The target is a bacterial DUF488 domain-containing protein.

Target sequence: MITTSYYAQEKKIKNPVAISQQKYRWGTKSREYKKLAPPMYLVDYWKKGSITVEQYTEEYYRVVLSKLNPQEVLDEIIRIFGDDATLLCFEKAGEFCHRRLVAEWIEKGTGVEVPELQF

Starting antibody Fv, with VH and VL each numbered sequentially: VH: EVQLVQSGAEVKKPGESLKISCKGSGYTFTDYWIGWVRQMPGKGLEWMGMINPEFGVTRYSPSFQGQVTISADKSITTAYLQWSSLKASDTAMYYCARRDLLSAKKWSAPWGQGTLVTVSS VL: DIVMTQTPLSSPVTLGQPASISCRSSQSLVYMEGTYSLSWLQQRPGQPPRLLIYKASNRASGVPDRFSGSGAGTDFTLKISRVEAEDVGVYYCMQRLRSTTTFGGGTKVEIK

Structure prediction before any mutation:
């Protein structure tokens, strides 16, 4: 089952796959799926607090998700990483993060639920 | 008001084909998956599968894969359940249900009224 | 597949008395922290199922407050605080993880 989580839990995760920008990683076991990574300018806007959740969501859909097919992305993740891949970004559970946008987008397009991994 | 209205009861013989319908109204039809559920006489509920009406993507329960065909015509906001060759064991009530996203804050999850299919020689 | 086990199979209840229905899943139904992929349906005699409770504890629109859902992980409960004549029917728990939906076997609530 494909799931989501955040980097603070990485060492508890069997099969971590990063979908964020890699700039701030060292010593991580995470492999990357860069097709879902937000562009650097959007990451910068978010970190500076200069855009809202709604503005981020709209831009992320416009530049990343609208150019992808959710079934093809799901199939590719399973093919490359396995059906137990956990998609990672920085924000803790309950905080806004593009991993939950991806989860919702996959559910709507494929009917496959992508839960947040529990420990 | 959101409604799912199913086609009327059917009486068929083994080996005949059948296509029953579920028409959605009062909402954007292509925004939601439509599921089909079987209830055999005196029995519980069994999930058969579902369809995304926007793109025609289907998901089937393993028990029903290859046994039925689920389809949709988004131009008339209608989902279908179809058999190429009915068996007496297909005698049941069949429901359609609209599926809310698990991530959605509120669910309505409306059900159709059901279509009774009777297959007897 | 996730197996859903309901108890009891039948719950005869005196009018105005409480009823309690248990549902156990073979796997955790956690979607995310505090959110469970568990619903309760009511099927009155001769009627289609209708949604009562979603995400374990949320009442659907138009469902009386005598119905409540609780539970976490793999163990869930539907309670009717004071059973009324209109509550006669069969109650099902339902889960929907990984695009697969499974139902419990049903619990018949009837007035004795």
């Amino acid at each position: 089952m494909i799931t989501t989580s955040y980097y603070a839990q990485e060492k508890k995760i069997k099969n971590p796959v990063a979908i964020s920008q890699q700039k701030y990683r060292w010593g991580t076991k995470s492999r990357e799926y860069k097709k879902l990574a937000p562009p650097m300018y959007l990451v910068d806007y978010w970190k500076k607090g200069s855009i809202t959740v709604e503005q981020y969501t709209e831009e992320y859909y416009r530049v990343v998700l609208s150019k992808l097919n959710p079934q093809e992305v799901l199939d590719e993740i399973i093919r490359i990483f396995g059906d137990d891949a956990t998609l990672l970004c920085f924000e803790k559970a309950g905080e806004f993060c593009h991993r939950r946008l991806v989860a919702e987008w996959i559910e709507k397009g494929t009917g496959v639920e992508v839960p947040e991994l529990q420990f | 008001e959101v409604q799912l209205v199913q086609s009327g009861a059917e009486v068929k013989k083994p080996g005949e084909s059948l296509k029953i319908s579920c028409k959605g109204s009062g909402y954007t039809f292509t925004d939601y998956w439509i599921g089909w559920v079987r209830q055999m006489p005196g029995k519980g509920l069994e999930w058969m599968g579902m369809i995304n009406p926007e793109f025609g993507v289907t998901r089937y329960s393993p028990s029903f894969q290859g046994q039925v065909t689920i389809s949709a015509d988004k131009s008339i906001t209608t989902a279908y359940l179809q058999w190429s060759s009915l068996k007496a064991s297909d005698t049941a009530m069949y429901y359609c249900a609209r599926r809310d996203l698990l991530s959605a804050k509120k669910w309505s999850a409306p059900w159709g009224q059901g279509t009774l299919v009777t297959v007897s020689s | 597949d996730i197996v859903m086990t309901q108890t009891p199979l039948s719950s005869p209840v005196t009018l105005g008395q409480p009823a309690s229905i248990s549902c156990r899943s073979s796997q955790s139904l956690v979607y995310m922290e505090g959110t469970y992929s568990l619903s309760w349906l009511q099927q009155r005699p001769g009627q289609p199922p209708r949604l009562l409770i979603y995400k374990a504890s949320n009442r659907a629109s138009g469902v009386p407050d005598r119905f409540s859902g609780s539970g976490a992980g793999t163990d869930f409960t539907l309670k009717i605080s004071r059973v009324e004549a209109e509550d006669v029917g069969v109650y099902y728990c339902m889960q929907r993880l990984r695009s697969t939906t499974t139902f419990g076997g049903g619990t018949k609530v009837e007035i004795k």

All structures and binding outcomes described here are computational predictions, not measurements.

Round 1 is VL Tyr31Leu + VL Arg98Val, and with these changes the binder is predicted to bind far less strongly. In the starting design, VL Tyr31 in CDR-L1 hydrogen-bonds to target Arg100, rests against Pro115 and pairs backbones with Glu116. VL Arg98 in CDR-L3 leans on target Met1. The variant cannot be placed reliably on the target. Losing tyrosine's ring and hydroxyl is a plausible cause, though either change could be responsible.

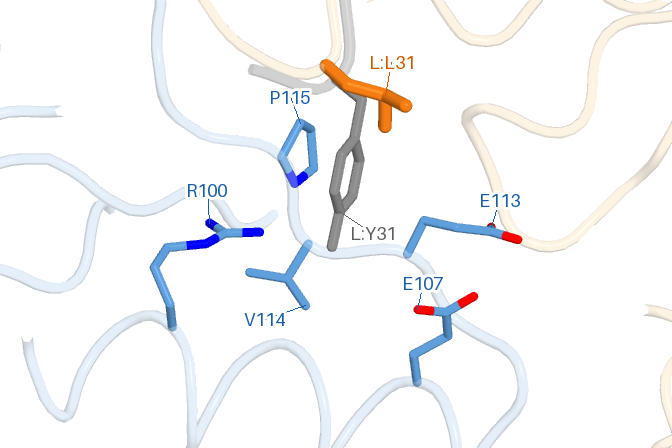
VL Tyr31Leu laid onto the starting pose, with the old side chain gray, the new one orange, and target Arg100, Glu107, Glu113, Val114 and Pro115 blue. Only one of the repeated predictions is pictured each time, with dashes for its possible hydrogen bonds; the text goes by what most predictions agree on, which may be fewer bonds.

With VH Asn52Asp + VL Arg98Asn introduced in round 2, predicted affinity rises, and this becomes the working design. In CDR-H2, VH position 52 gives up its hydrogen bond to the backbone of target Lys108, while the backbone of VH Asp31 gains one to that lysine. VL Asn98 still sits against target Met1, with a shorter, uncharged side chain. These contacts don't reveal which change helps.

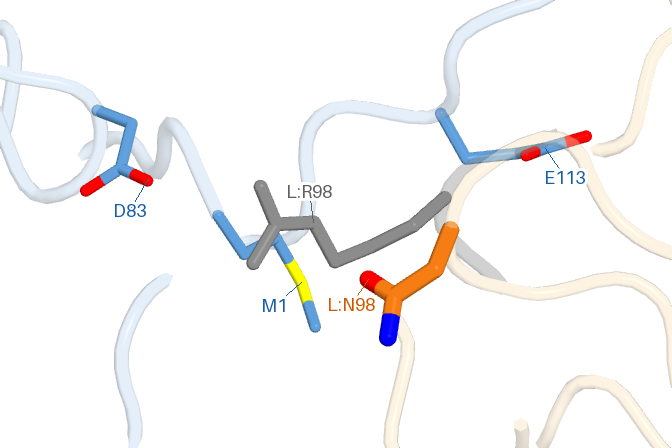
VL Arg98Asn beside target Met1, Asp83 and Glu113.

If I had to sum up the prediction for round 3, VH Leu101Lys, it'd be "much worse". This CDR-H3 leucine lies against target Glu107 and Lys108, and no dependable complex emerges with lysine in its place. Although both target residues have charged tips, their stems are hydrocarbon, which probably suits a nonpolar partner. The leucine stays.

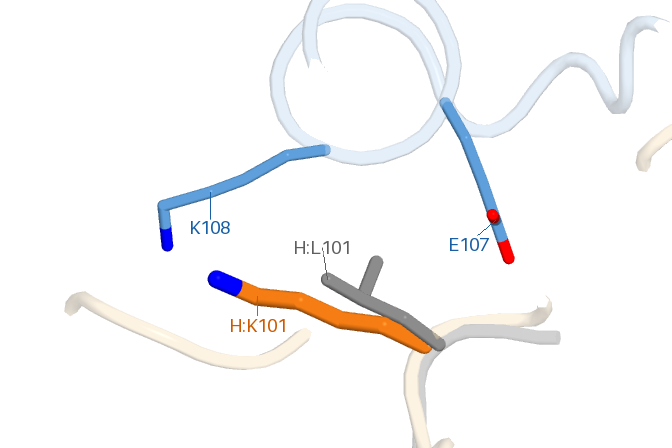
VH Leu101Lys laid onto the working design's pose, with target Glu107 and Lys108.

If the working design takes VL Tyr31Leu + VL Asn98Gln, as in round 4, it is expected to bind far less strongly. There is no trustworthy model of how this variant sits. Leucine again removes the aromatic ring beside target Arg100 and Pro115, which makes it a suspect, but the longer amide next to target Met1 may also contribute.

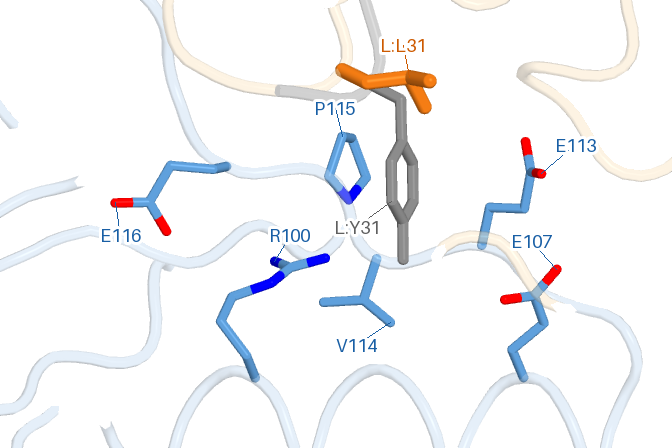
VL Tyr31Leu among target residues including Arg100, Pro115 and Glu116.

With VH Leu101Arg in round 5, modelled affinity falls. Where leucine covered target Glu107 and Lys108, arginine finds no lasting partner. VH Asp52 and VH Glu54 gain salt bridges to target Lys108, but target Glu107 loses both its hydrogen bond from the VH Leu102 backbone and its salt bridge with VL Arg96. As with lysine, a long, charged side chain seems a poor substitute for compact nonpolar packing.

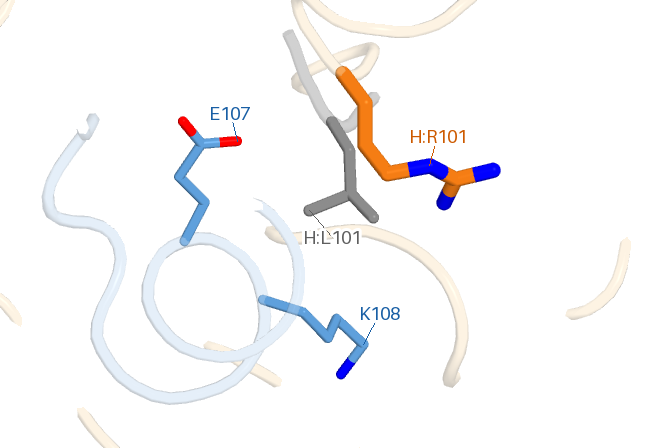
VH Leu101Arg next to target Glu107 and Lys108.

In a word, the prediction for round 6, VH Leu102Met + VL Glu33Tyr, is "worse". The CDR-H3 methionine keeps leucine's backbone hydrogen bond to target Glu107 and its contact with Glu113, and adds packing against Glu107. VL position 33 only grazes target Gln118 either way. Elsewhere, VL Ser37 gains a hydrogen bond to target Glu113, but CDR-L3 loses contacts with target Met1, Val112 and Glu113. Those losses may outweigh the gains.

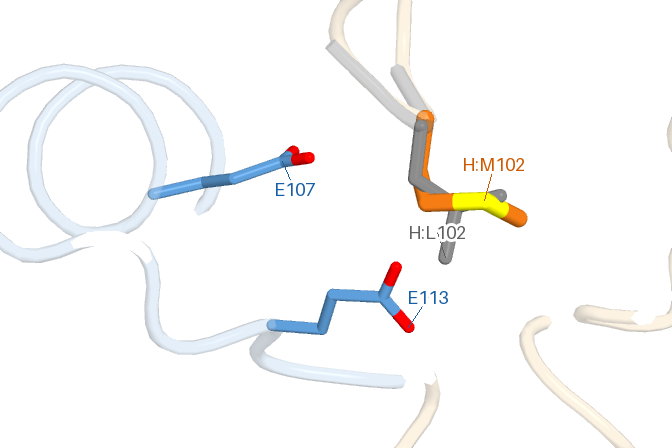
VH Leu102Met with target Glu107 and Glu113.

Given VL Ser99Gly in round 7, the binder is predicted to bind more strongly, and the change joins the working design. Glycine preserves this CDR-L3 position's backbone hydrogen bond to target Glu113 while giving up serine's contact with target Val112. Meanwhile, VH Arg59 trades hydrogen bonds to target Gln71 and Thr110 for packing against Gly111. The contacts alone don't explain the gain, but glycine's flexibility may let the loop make its backbone bond with less strain.

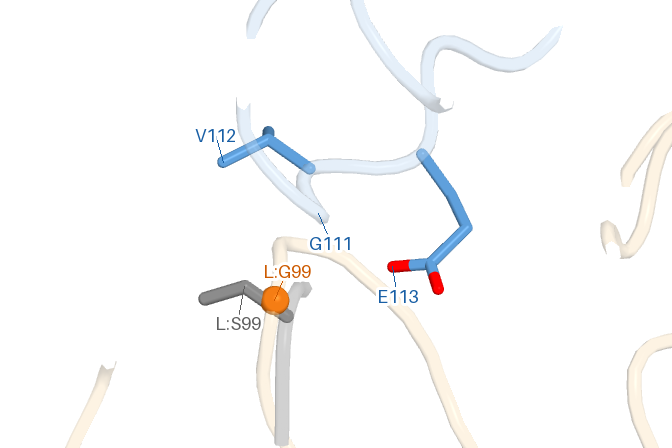
VL Ser99Gly alongside target Gly111, Val112 and Glu113.

With VH Leu102Arg introduced in round 8, computed affinity falls sharply. The leucine lies against target Glu113 and bonds to Glu107 through its backbone. Arginine might look like a natural match for two glutamates, yet the variant has no convincing bound arrangement. Perhaps it is too long for the space, or crowds an area already served by VH Arg99 and VL Arg96.

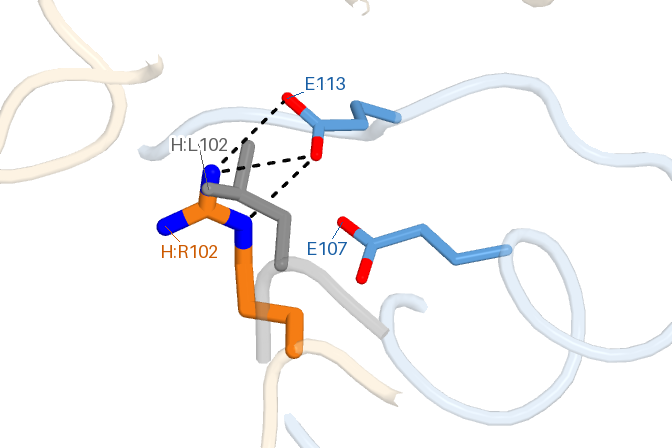
VH Leu102Arg near target Glu107 and Glu113.

My summary of round 9, VH Asp52Trp + VL Glu33Leu, is that it models far worse. Tryptophan presses against target Lys108, which aspartate only brushed, and VL position 33 remains at the fringe of target Gln118. These contacts don't account for so large a drop. Both changes remove a negative charge and one adds considerable bulk, so electrostatics or crowding could be involved.

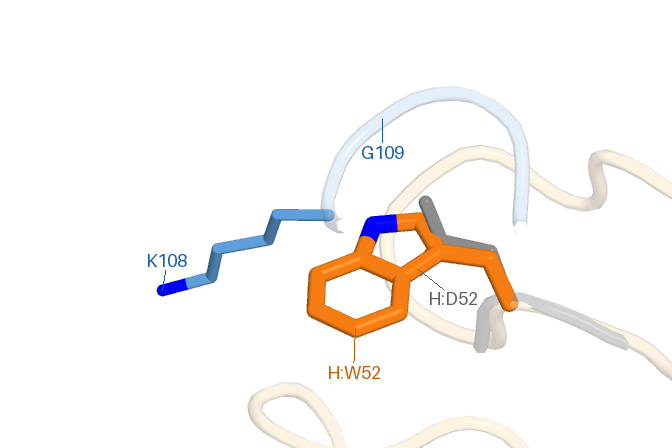
VH Asp52Trp beside target Lys108 and Gly109.

If the binder carries VH Asp52Asn, as in round 10, it is expected to bind about as strongly, so the working design keeps aspartate. Restoring asparagine restores the hydrogen bond to the backbone of target Lys108, to no clear benefit. This suggests that VL Arg98Asn drove the gain in round 2, although the comparison now takes place with VL Gly99 present.

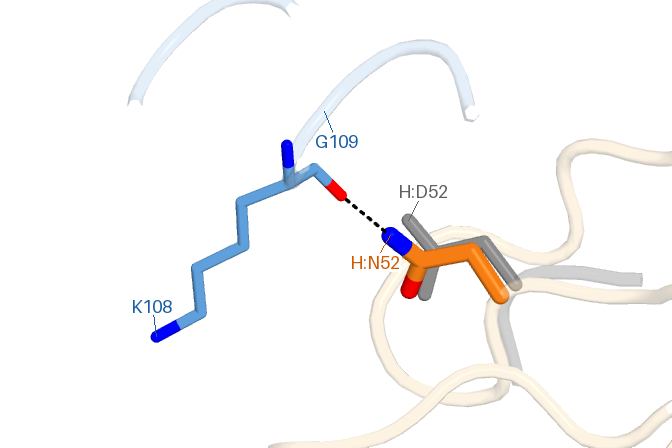
VH Asp52Asn with target Lys108 and Gly109.

With VH Phe55Asn in round 11, predicted affinity holds steady. The CDR-H2 phenylalanine has no consistent contact with the target, and asparagine only just reaches target Gly109. A position this peripheral can apparently accept very different chemistry. The change is not carried forward.

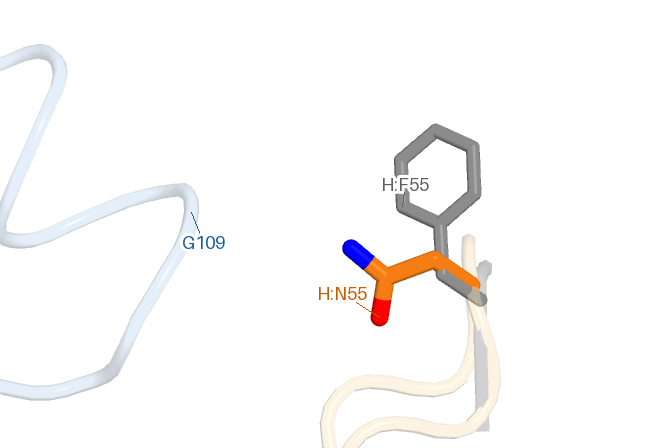
VH Phe55Asn near target Gly109.

If I had to sum up round 12, VH Met50Gln, the word for its prediction would be "neutral". The CDR-H2 methionine rests on target Gly111, which the more polar glutamine hardly meets. VH Arg99 loses its salt bridge to target Glu113, while the VH Thr30 backbone gains a hydrogen bond to target Lys108. These shifts may roughly cancel, and methionine stays.

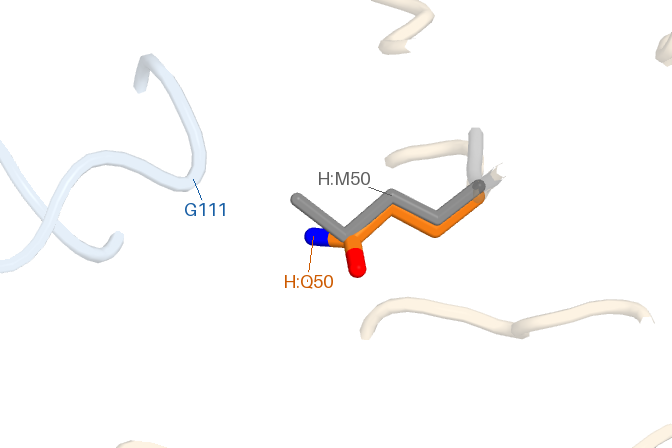
VH Met50Gln next to target Gly111.

Changed by VH Arg99Leu + VL Asn98Gln in round 13, the binder is predicted to bind far more weakly, and its placement becomes uncertain. Leucine cannot reproduce the CDR-H3 arginine's salt bridge with target Glu113. However, round 12 lost that bridge at little cost, so it may not be the whole story. VL Asn98, which by now both touches target Met1 and bonds to Glu113 through its backbone, could matter as well.

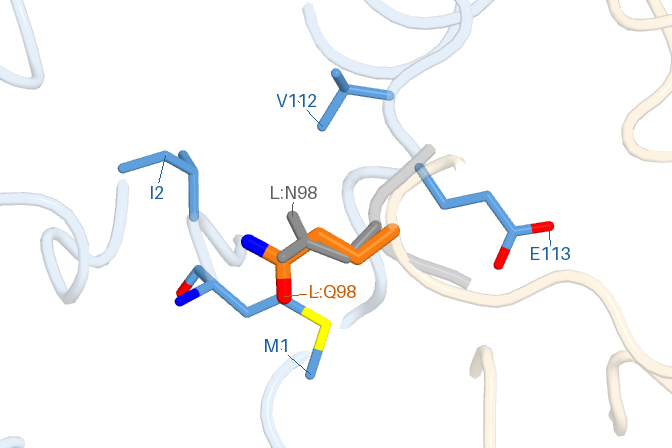
VL Asn98Gln among target Met1, Ile2, Val112 and Glu113.

With VH Trp33Tyr + VH Leu101Asp in round 14, expected affinity drops steeply, leaving no reliable complex to inspect. The CDR-H1 tryptophan hydrogen-bonds to the backbone of target Lys108 and covers Thr110 and Gly111, a combination that tyrosine's smaller ring may not manage. Aspartate, for its part, would put a negative charge beside target Glu107. Either could do the damage.

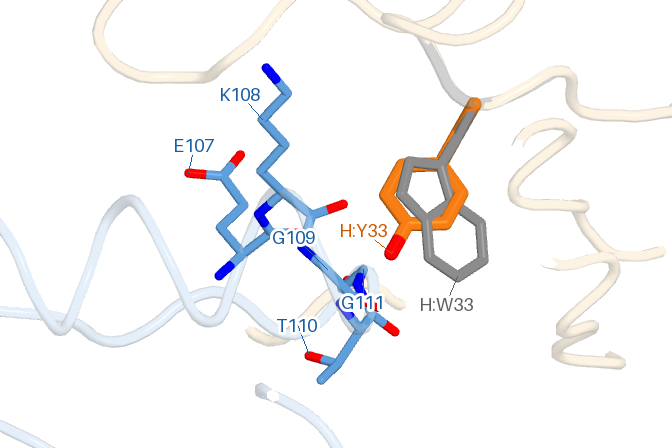
VH Trp33Tyr laid onto the working design's pose, with target Glu107 through Gly111.

The one-word forecast for round 15, VH Arg59His + VL Val30Tyr, is "neutral". In CDR-H2, histidine replaces arginine's contact with target Gly111 with a hydrogen bond to the Thr110 backbone. In CDR-L1, tyrosine keeps valine's contact with target Gln118 and extends to Glu116. Both rings seem to fit, but together they bring no clear advantage, and neither is kept.

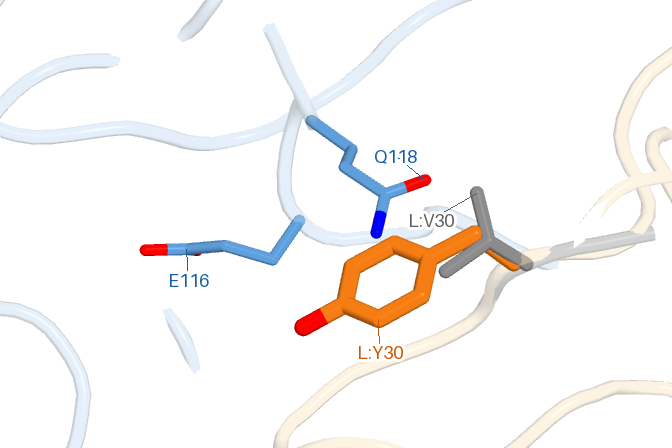
VL Val30Tyr alongside target Glu116 and Gln118.

If the working design takes VL Met32Ser + VL Arg96Gln, as in round 16, it is predicted to bind much less strongly, with no well-defined position on the target. VL Met32 in CDR-L1 lies against target Arg100, and VL Arg96 in CDR-L3 forms salt bridges with target Glu107 and Glu113. Serine lacks the reach and glutamine lacks the charge. The bridges look like the larger loss, but the pair doesn't separate the two effects.

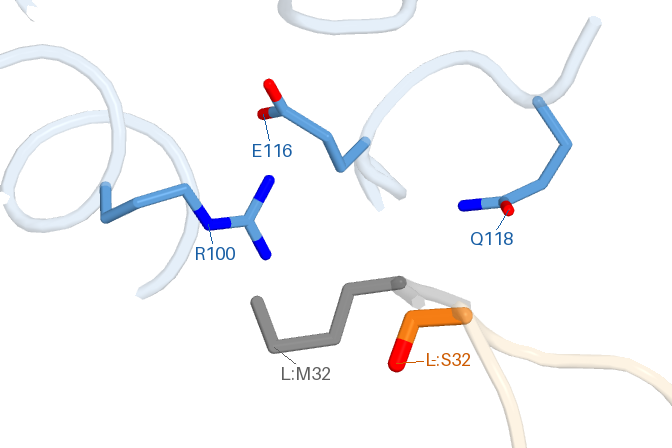
VL Met32Ser with target Arg100, Glu116 and Gln118.

With VH Trp33Ser + VH Leu101Gln introduced in round 17, modelled affinity falls a long way. Serine still hydrogen-bonds to the backbone of target Lys108 but no longer covers Thr110 and Gly111. Glutamine touches target Lys108 and bonds to the Glu104 backbone, giving up leucine's packing against Glu107. Despite some new contacts nearby, VH Arg99 loses its bridge to target Glu113 and VH Leu102 its bond to target Glu107. Polar contacts apparently cannot replace the nonpolar surface removed.

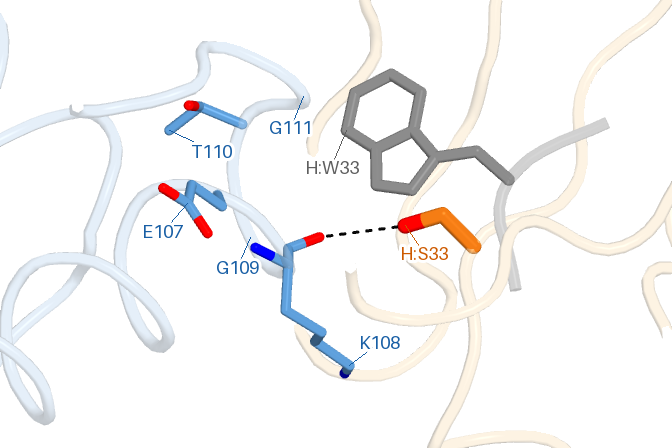
VH Trp33Ser beside target Glu107 through Gly111.

The best design in the series is the one from round 7, carrying VH Asn52Asp + VL Arg98Asn + VL Ser99Gly. It is predicted to bind far better than the start, with moderate confidence in its modelled interface.

Final sequence: VH: EVQLVQSGAEVKKPGESLKISCKGSGYTFTDYWIGWVRQMPGKGLEWMGMIDPEFGVTRYSPSFQGQVTISADKSITTAYLQWSSLKASDTAMYYCARRDLLSAKKWSAPWGQGTLVTVSS VL: DIVMTQTPLSSPVTLGQPASISCRSSQSLVYMEGTYSLSWLQQRPGQPPRLLIYKASNRASGVPDRFSGSGAGTDFTLKISRVEAEDVGVYYCMQRLNGTTTFGGGTKVEIK

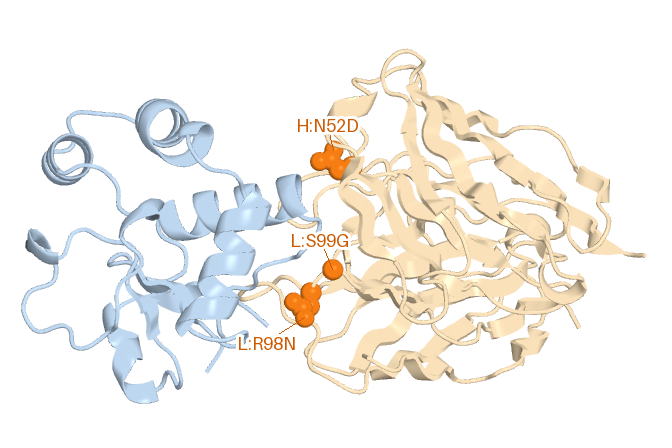
The whole final complex, with the target pale blue, the binder pale orange and the side chains that differ from the start as orange spheres.

So what does this target want? The predictions favor a binder that covers the helix end around target Glu107 and Lys108 and follows the loop through Glu113 to Gln118. In the best design, VH Trp33 lays a broad ring over target Thr110 and Gly111, and leucines at VH 101 and 102 supply nonpolar packing. VL Tyr31 and VL Met32 meet target Arg100, while VL Arg96 and VH Arg99 provide positive charge for the target's glutamates. Among these, only the leucines were changed alone, so the case for the others is less direct.

In CDR-L3, the predictions favor glycine at VL 99 and probably asparagine at VL 98, small residues whose backbones bond to target Glu113. There is more latitude at VH 50, 55 and 59 and at VL 30, and VH 52 takes aspartate or asparagine about equally. The clearest thing to avoid is a long, positively charged side chain at VH 101 or 102, however inviting the nearby glutamates look. Paired changes also caution against shrinking the aromatics at VH 33 and VL 31, neutralizing the salt-bridging arginines, or putting a bulky ring at VH 52.